# Side-chain replacements in a minibinder against 6-pyruvoyl tetrahydropterin synthase

The target is an archaeal 6-pyruvoyl tetrahydropterin synthase.

Target sequence: MYATTVLTDFVAQHYLTVPDPGPEGVPHSHRFEVELTFRGPELNEYDYLVDIDDAEAALADLADRYRDELLNDLPEFEGDNPSVERFARVIFERVTDAVTDETVGELAVTVWEDDAAAATYDAPV

Starting binder: GEEEKREIFRDYLERALAHYRERAGESIGYAVHVREIEEALGKIEAGEITEREFRFYLRTLGSSRALEDLPPDLRRYYERFLEALR

This is the structural model for those sequences.
């Protein structure tokens, strides 16, 4: 399998909506780092797995959408706890709607909320 | 010690608060950030911050990943804080 990895970061805000959340239940900021790994068995006619312009546009779109936003207020999180795991899946869905290169068979989205903690959503596209 | 780390962090946050208050009208994100700093400072100054809450603020407000847009005059306070964490 070929793999192409790109990444970006931005500051955004969330609070967790679980029972007894402690300080996580009050709006707070993270510098989220988002890592996108595209995977597939074949390259296109130009020997790319994914067009780098498409990948870079997807990263820019993520930053434009989420930077300095309270995730809880965004429609893609309506009714959900905006955990890092949920954010990874939300990002997966947004990226897969935008990056439609036929050579891409899988996408892994890893979201770091700090130097020590991350979550991954990995699925076929 | 732990009290010294809290004092150094408080020094950084007080100066950062003045800077971010000027930006609070730019987005809900900056407004939340200002409120978050105010809350942390209040707890630190009252001596009411728990160890769990302090670690939480270190992971959020104190993240090293937030460095690039820090004004030069604030940078030395942040660097002193990073040294104290070692």
């Amino acid at each position: 399998m070929y793999a192409t990895t790109v990444l970006t970061d931005f500051v955004a805000q969330h609070y967790l909506t679980v029972p007894d959340p402690g300080p996580e239940g009050v709006p707070h900021s993270h510098r989220f780092e988002v890592e996108l790994t595209f995977r597939g068995p074949e390259l296109n006619e130009y020997d790319y797995l994914v067009d780098i312009d498409d990948a870079e546009a997807a990263l820019a779109d993520l930053a434009d959408r989420y930077r300095d936003e309270l995730l809880n207020d965004l429609p893609e999180f309506e009714g959900d706890n905006p955990s890092v795991e949920r954010f990874a899946r939300v990002i997966f869905e947004r990226v897969t709607d935008a990056v439609t290169d036929e050579t891409v068979g899988e996408l892994a989205v890893t979201v770091w909320e700090d130097d020590a903690a991350a979550a991954t959503y990995d699925a076929p596209v | 010690g732990e009290e010294e780390k809290r004092e150094i962090f408080r020094d950084y946050l007080e100066r950062a608060l003045a800077h971010y208050r000027e930006r609070a009208g730019e987005s809900i994100g900056y407004a939340v950030h200002v409120r978050e700093i105010e809350e942390a400072l209040g707890k630190i100054e009252a001596g009411e911050i728990t160890e769990r809450e302090f670690r939480f603020y270190l992971r959020t407000l104190g993240s090293s990943r937030a460095l690039e847009d820090l004004p030069p005059d604030l940078r030395r306070y942040y660097e002193r804080f990073l040294e104290a964490l070692r």

All structures here are predicted, and each binding outcome is computed from them rather than measured.

## Candidate 1: Ser27Glu + Arg35Lys

Ser27Glu + Arg35Lys scores below the starting binder, which remains the parent, the best design so far. The binder's loop residue Ser27 originally grazes target Asp68, and Arg35 on helix 2 skims target Val26 and Pro27. The candidate cannot be placed reliably, so neither replacement can be singled out.

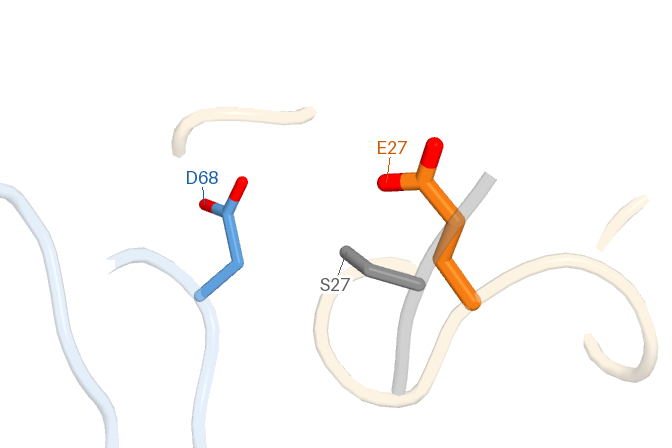
Ser27Glu near target Asp68, with the old side chain gray, the new one orange and target residues blue. Dashes in these pictures mark polar contacts in a single prediction; the description keeps to bonds found in a majority of the models.

## Candidate 2: Tyr30Asn

Tyr30Asn is predicted to impair binding and is dropped. Tyr30, on helix 2, only brushes target Asp68, yet with asparagine there is no dependable model of the complex. The large ring may support the binder's own fold.

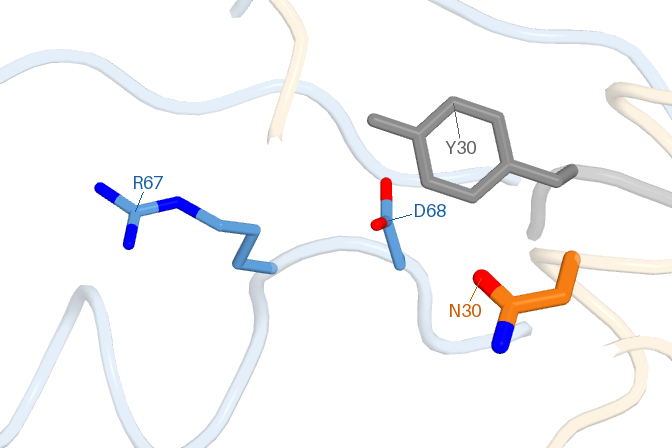
Tyr30Asn beside target Arg67 and Asp68.

## Candidate 3: Gly29Gln + Phe56Tyr

Gly29Gln + Phe56Tyr scores about level with the parent, which stays. On helix 2, Gln29 reaches target Gln13, Asp68 and Glu69 and hydrogen-bonds to the Asp68 backbone, where glycine made little contact. On helix 3, Tyr56 trades phenylalanine's packing against target Pro23, Glu24 and His28 for a hydrogen bond to the target's Ser29 backbone. The binder shifts and its salt bridges rearrange, so gains and losses plausibly cancel.

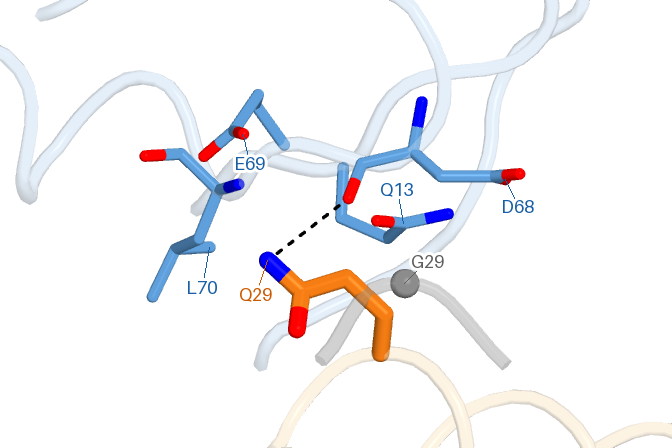
Gly29Gln with target Gln13, Asp68, Glu69 and Leu70.

## Candidate 4: Arg35Ala + Glu36Gln + Arg65Lys

With Arg35Ala + Glu36Gln + Arg65Lys, the modelled interface improves, making this the new parent. Ala35 gives up a marginal contact, while Gln36 still rests against target His28 but loses glutamate's hydrogen bonds to target Ser29. On helix 4, Lys65 lies against target Val11, whereas arginine only grazed target Arg31. Binder Ile28 also gains target Gln13, although binder Arg59 loses its salt bridge to target Glu113. The added packing may outweigh the lost polar contacts, but no single replacement can be credited.

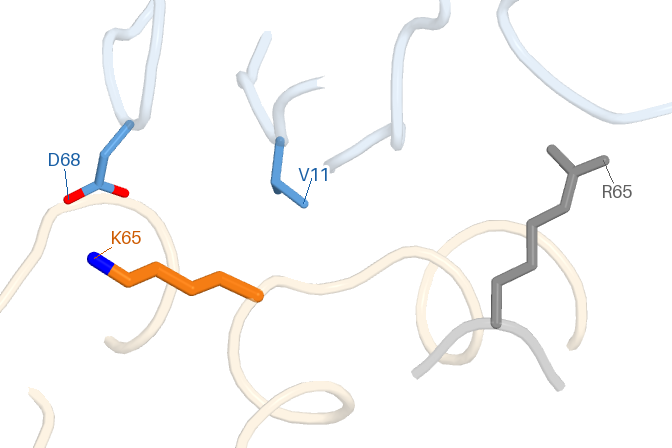
Arg65Lys near target Val11 and Asp68, with the old binder superimposed on the new pose.

## Candidate 5: Ile28Pro + Leu70Ala

Ile28Pro + Leu70Ala scores far below the parent and is discarded. In the parent, Ile28 on helix 2 sits against target Gln13 and makes a backbone hydrogen bond with target Asp68. The binder's Leu70, in a loop, has no consistent target contact. The candidate's position is too uncertain to show what survives.

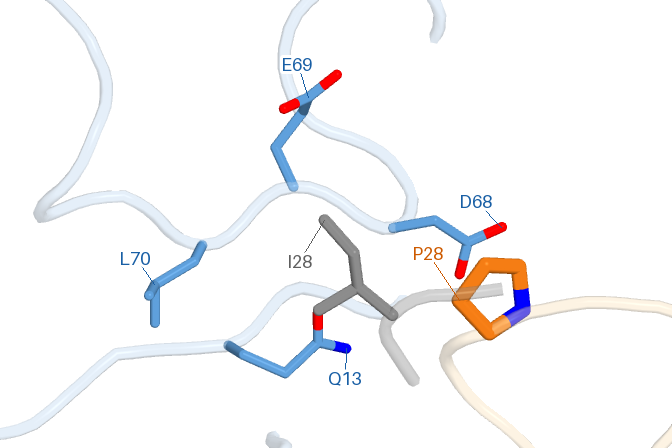
Ile28Pro with the target's Gln13, Asp68, Glu69 and Leu70.

## Candidate 6: Ile28Pro

Ile28Pro alone is inferior by the score, so the parent stands. Proline merely brushes target Asp68, losing both the hydrogen bond and the packing against target Gln13. Its rigid ring and lack of a backbone NH could explain this. The larger fall in candidate 5 suggests that Leu70Ala adds a cost, perhaps within the binder's fold.

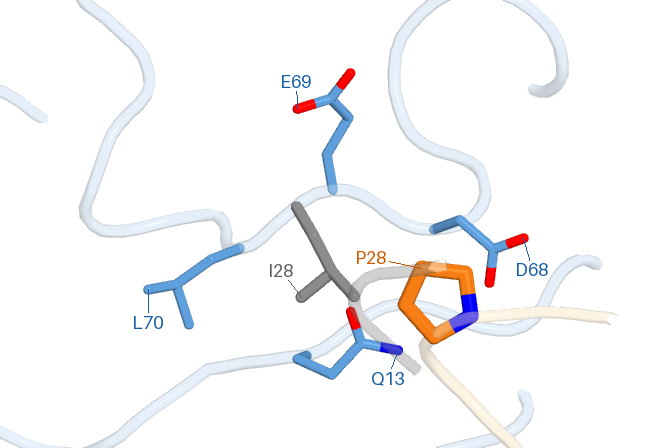
Ile28Pro alone, near target Gln13, Asp68, Glu69 and Leu70.

## Candidate 7: Val32Asn + Gln36Phe

Val32Asn + Gln36Phe makes the modelled interaction much weaker, and neither replacement is kept. On helix 2, the parent's Val32 nestles among target Gln13, Pro27 and His28, and Gln36 also meets His28. No reliable arrangement emerges afterward. A polar amide may suit the valine's site poorly, or the phenyl ring may crowd His28.

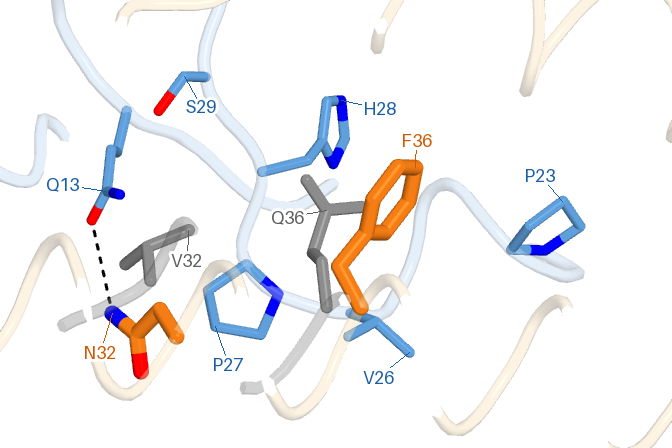
Val32Asn + Gln36Phe with target Gln13, Pro27, His28 and nearby residues.

## Candidate 8: Lys65Ile

Lys65Ile leaves predicted binding essentially unchanged and is not adopted. Isoleucine loses the contact with target Val11 and only skims target Arg31. Binder Ser64 gains packing against target Ser29, while binder Ile28 loses target Gln13 and binder Glu68 loses a salt bridge to target Arg31. Lysine's contact with Val11 therefore seems dispensable.

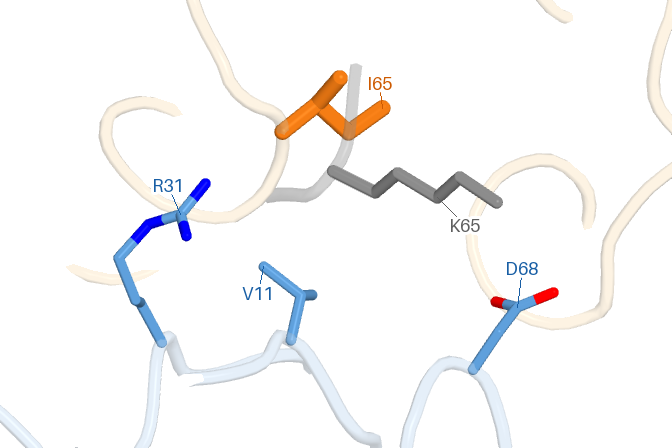
Lys65Ile among target Val11, Arg31 and Asp68.

## Candidate 9: Gln36Glu + Glu39Tyr

Gln36Glu + Glu39Tyr is predicted to improve binding, and both replacements carry forward. The restored Glu36 keeps the contact with target His28. Further along helix 2, Glu39 hardly reached target Val26, but Tyr39 lies against both Val26 and Pro23. Binder Tyr57 joins it on Pro23, although binder Ile28 loses its packing and hydrogen bond. Aromatic rings suit proline and valine surfaces, which offers a plausible explanation, but the two replacements are not separated here.

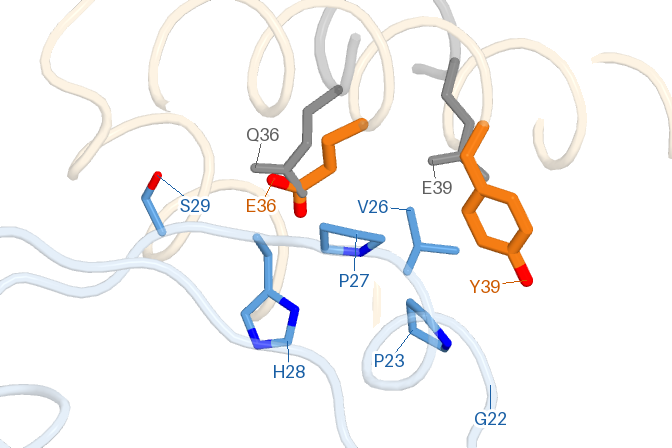
Gln36Glu + Glu39Tyr with target Pro23, Val26, His28 and their neighbors.

## Candidate 10: Glu36Val

The modelled interface deteriorates with Glu36Val, so glutamate stays. Valine still meets target His28, and binder Ile28 and Thr60 even gain hydrogen bonds to the target. The contacts do not explain the decline, though a short, branched side chain is generally less favorable in a helix.

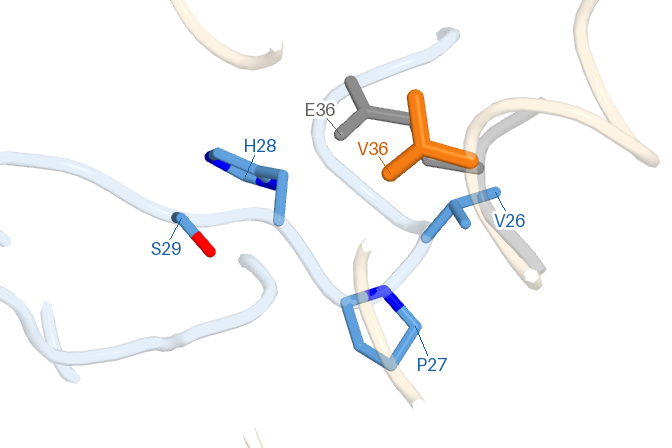
Glu36Val beside target Val26, Pro27, His28 and Ser29.

## Candidate 11: His33Leu

His33Leu is far inferior by the score and is rejected. Neither side chain at this helix 2 position touches the target consistently. Elsewhere, binder Tyr57 loses target Pro23, and binder Ser63 gains packing and a hydrogen bond at target Arg31. The effect appears indirect, perhaps through how the binder's helices sit together.

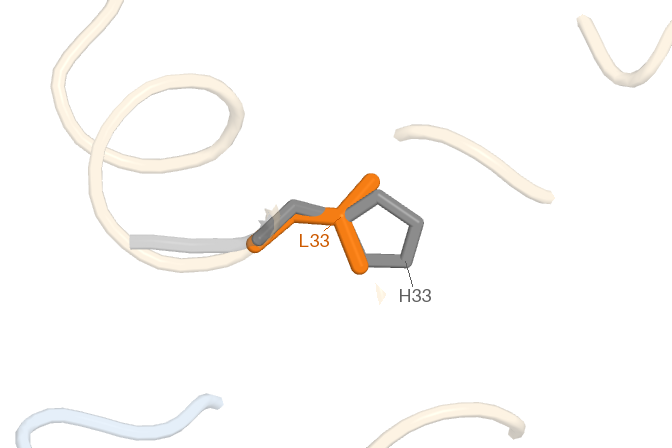
His33Leu, with no target residue close enough to draw.

## Candidate 12: Gly29Ala

Gly29Ala scores above the parent and takes its place. Both residues just graze target Gln13, so contacts do not account for the gain. Alanine favors a helix more than flexible glycine does and may steady helix 2.

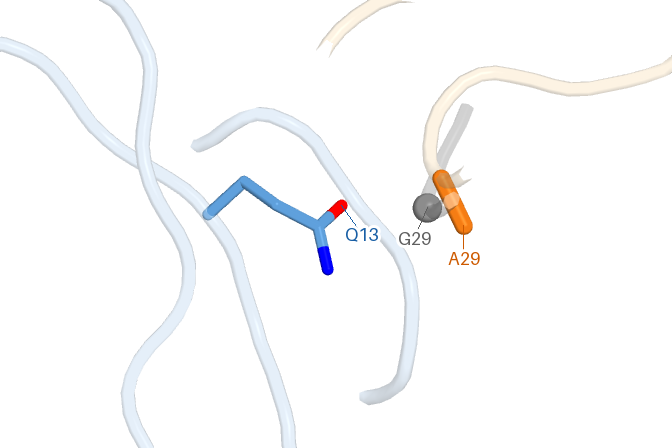
Gly29Ala next to target Gln13.

## Candidate 13: Tyr39Arg + Tyr77Arg

Tyr39Arg + Tyr77Arg is predicted to impair binding severely, and the parent is retained. Arg39 loses tyrosine's packing against target Pro23 and Val26. The binder shifts, taking its Phe56 off target Pro23 and Glu24 and its Glu36 off target His28, though Glu36 gains hydrogen bonds to target Ser29. Lost aromatic packing is a likely cause. However, position 77 on helix 5, without a lasting target contact in either form, could contribute through the fold.

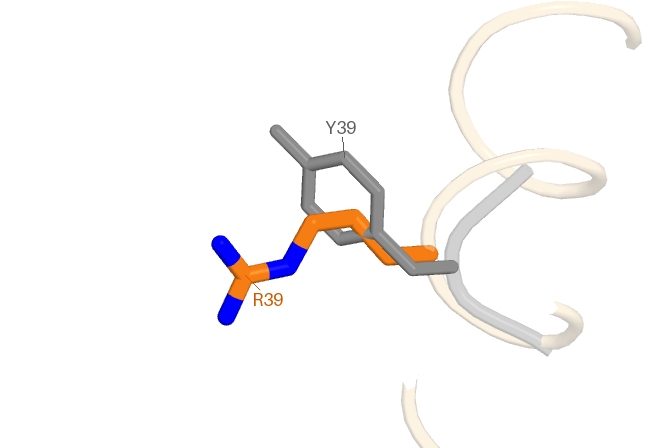
Tyr39Arg, with the old binder superimposed on the new pose and no target residue near enough to draw.

## Candidate 14: Arg59Val

Arg59Val roughly ties with the parent by the score and is not carried forward. Arg59 on helix 3 packs and forms a salt bridge with target Asp114, whereas valine only skims target Ser29, His30 and Asp114. The charge pair apparently adds little, as is common when water competes for charged groups.

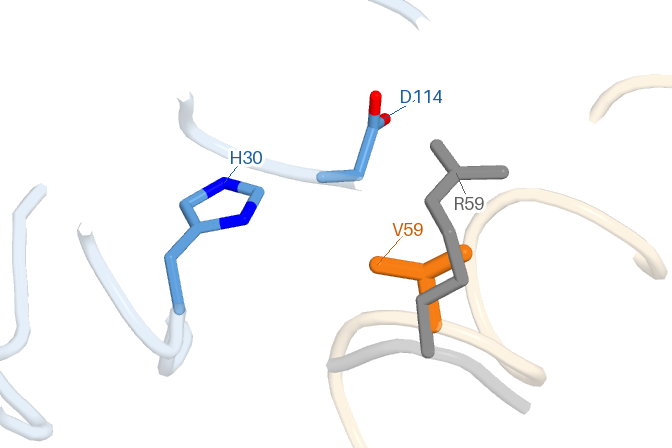
Arg59Val near target His30 and Asp114.

## Candidate 15: Ala35Ile

The modelled interaction gets stronger with Ala35Ile, giving a new parent. Alanine lightly touches target Val26, and isoleucine extends that light contact to Pro27. A larger nonpolar side chain may cover this hydrophobic patch better, although the contact change is small.

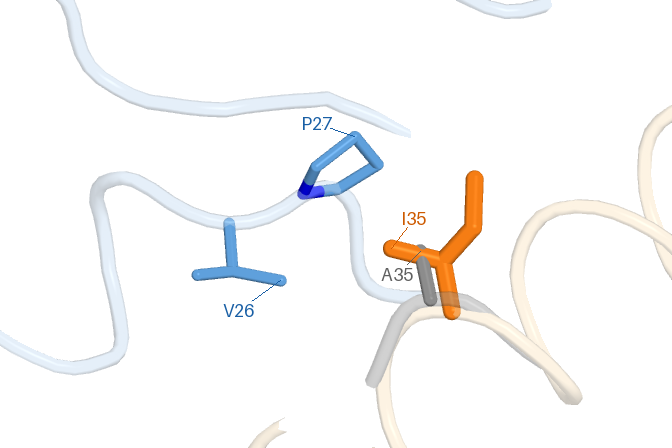
Ala35Ile beside target Val26 and Pro27.

## Candidate 16: His33Ala + Glu36Gln + Lys65Arg

His33Ala + Glu36Gln + Lys65Arg scores below the parent and is set aside. Position 33 still lacks a regular target contact, and Gln36 keeps target His28. Arg65, like lysine, lies against target Val11 and Asp68 near the like-charged Arg67, and adds a salt bridge to Asp68. Binder Ile35 and Glu53 also gain packing, so the contacts leave the decline unexplained. A cost from losing His33 would fit candidate 11, but is not isolated here.

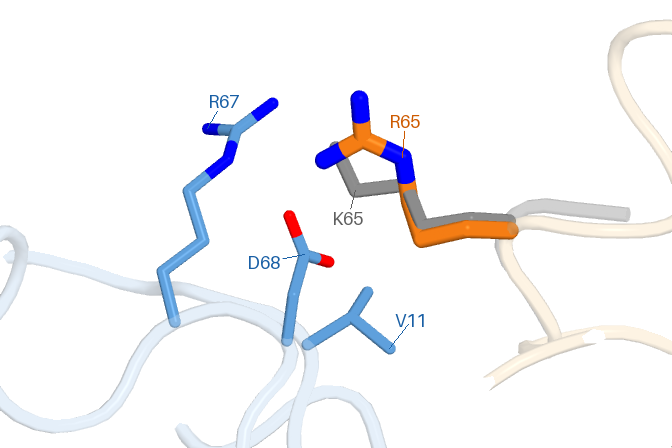
Lys65Arg with target Val11, Arg67 and Asp68.

## Candidate 17: Val32Leu + Ile35Tyr

With Val32Leu + Ile35Tyr, the modelled interface deteriorates sharply, and the parent stays. Its Val32 fits against target Gln13, Pro27 and His28, with Ile35 at the edge of target Val26 and Pro27. The candidate has no trustworthy placement. Either larger side chain might hold helix 2 away from the target.

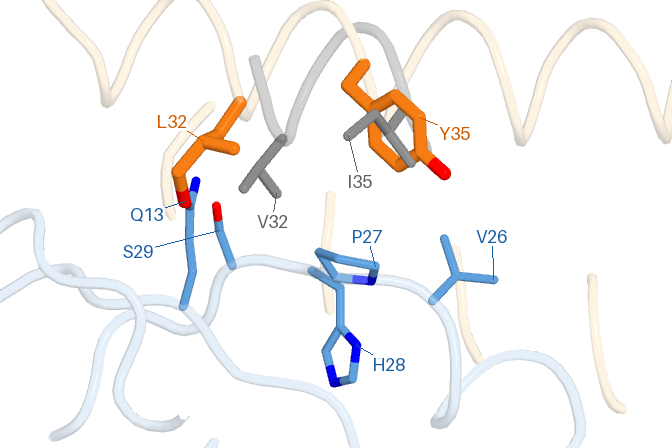
Val32Leu + Ile35Tyr with target Gln13, Val26, Pro27, His28 and Ser29.

## The resulting design: Gly29Ala + Arg35Ile + Glu39Tyr + Arg65Lys

Candidate 15 is the best overall, scoring far above the start with a confidently predicted interface.

Final binder: GEEEKREIFRDYLERALAHYRERAGESIAYAVHVIEIEYALGKIEAGEITEREFRFYLRTLGSSKALEDLPPDLRRYYERFLEALR

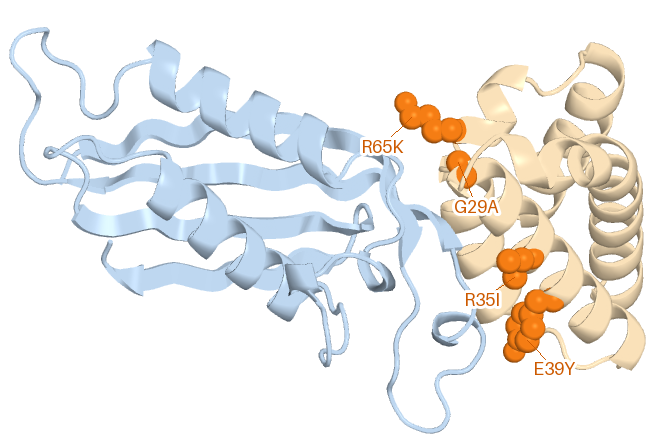
The final complex, with the target pale blue, the binder pale orange and side chains that differ from the start as orange spheres.

## What this target wants from a binder

The predictions favor close packing along the target's stretch from Pro23 to His28. Binder Tyr39, Phe56 and Tyr57 gather around target Pro23, while binder Val32, Glu36, Phe56 and Thr60 meet target His28. Binder Ser63 extends the interface to target Ser29 and His30.

The favored binder has aromatic rings at 39 and 56, a compact nonpolar residue at 32, isoleucine over alanine at 35, and glutamate over valine at 36. The evidence for 32, 39 and 56 is less direct, coming from contacts and combined replacements. Alanine at 29 and histidine at 33 are favored despite little or no contact, whereas positions 59 and 65 can each give up their positive charge with little predicted effect.

The predictions argue against proline at 28, asparagine at 30 and leucine at 33. They also disfavor the pairs that put asparagine or leucine at 32 alongside a new aromatic ring, arginines at 39 and 77, or glutamate at 27 with lysine at 35. Extra hydrogen bonds or salt bridges alone are no assurance of better predicted binding.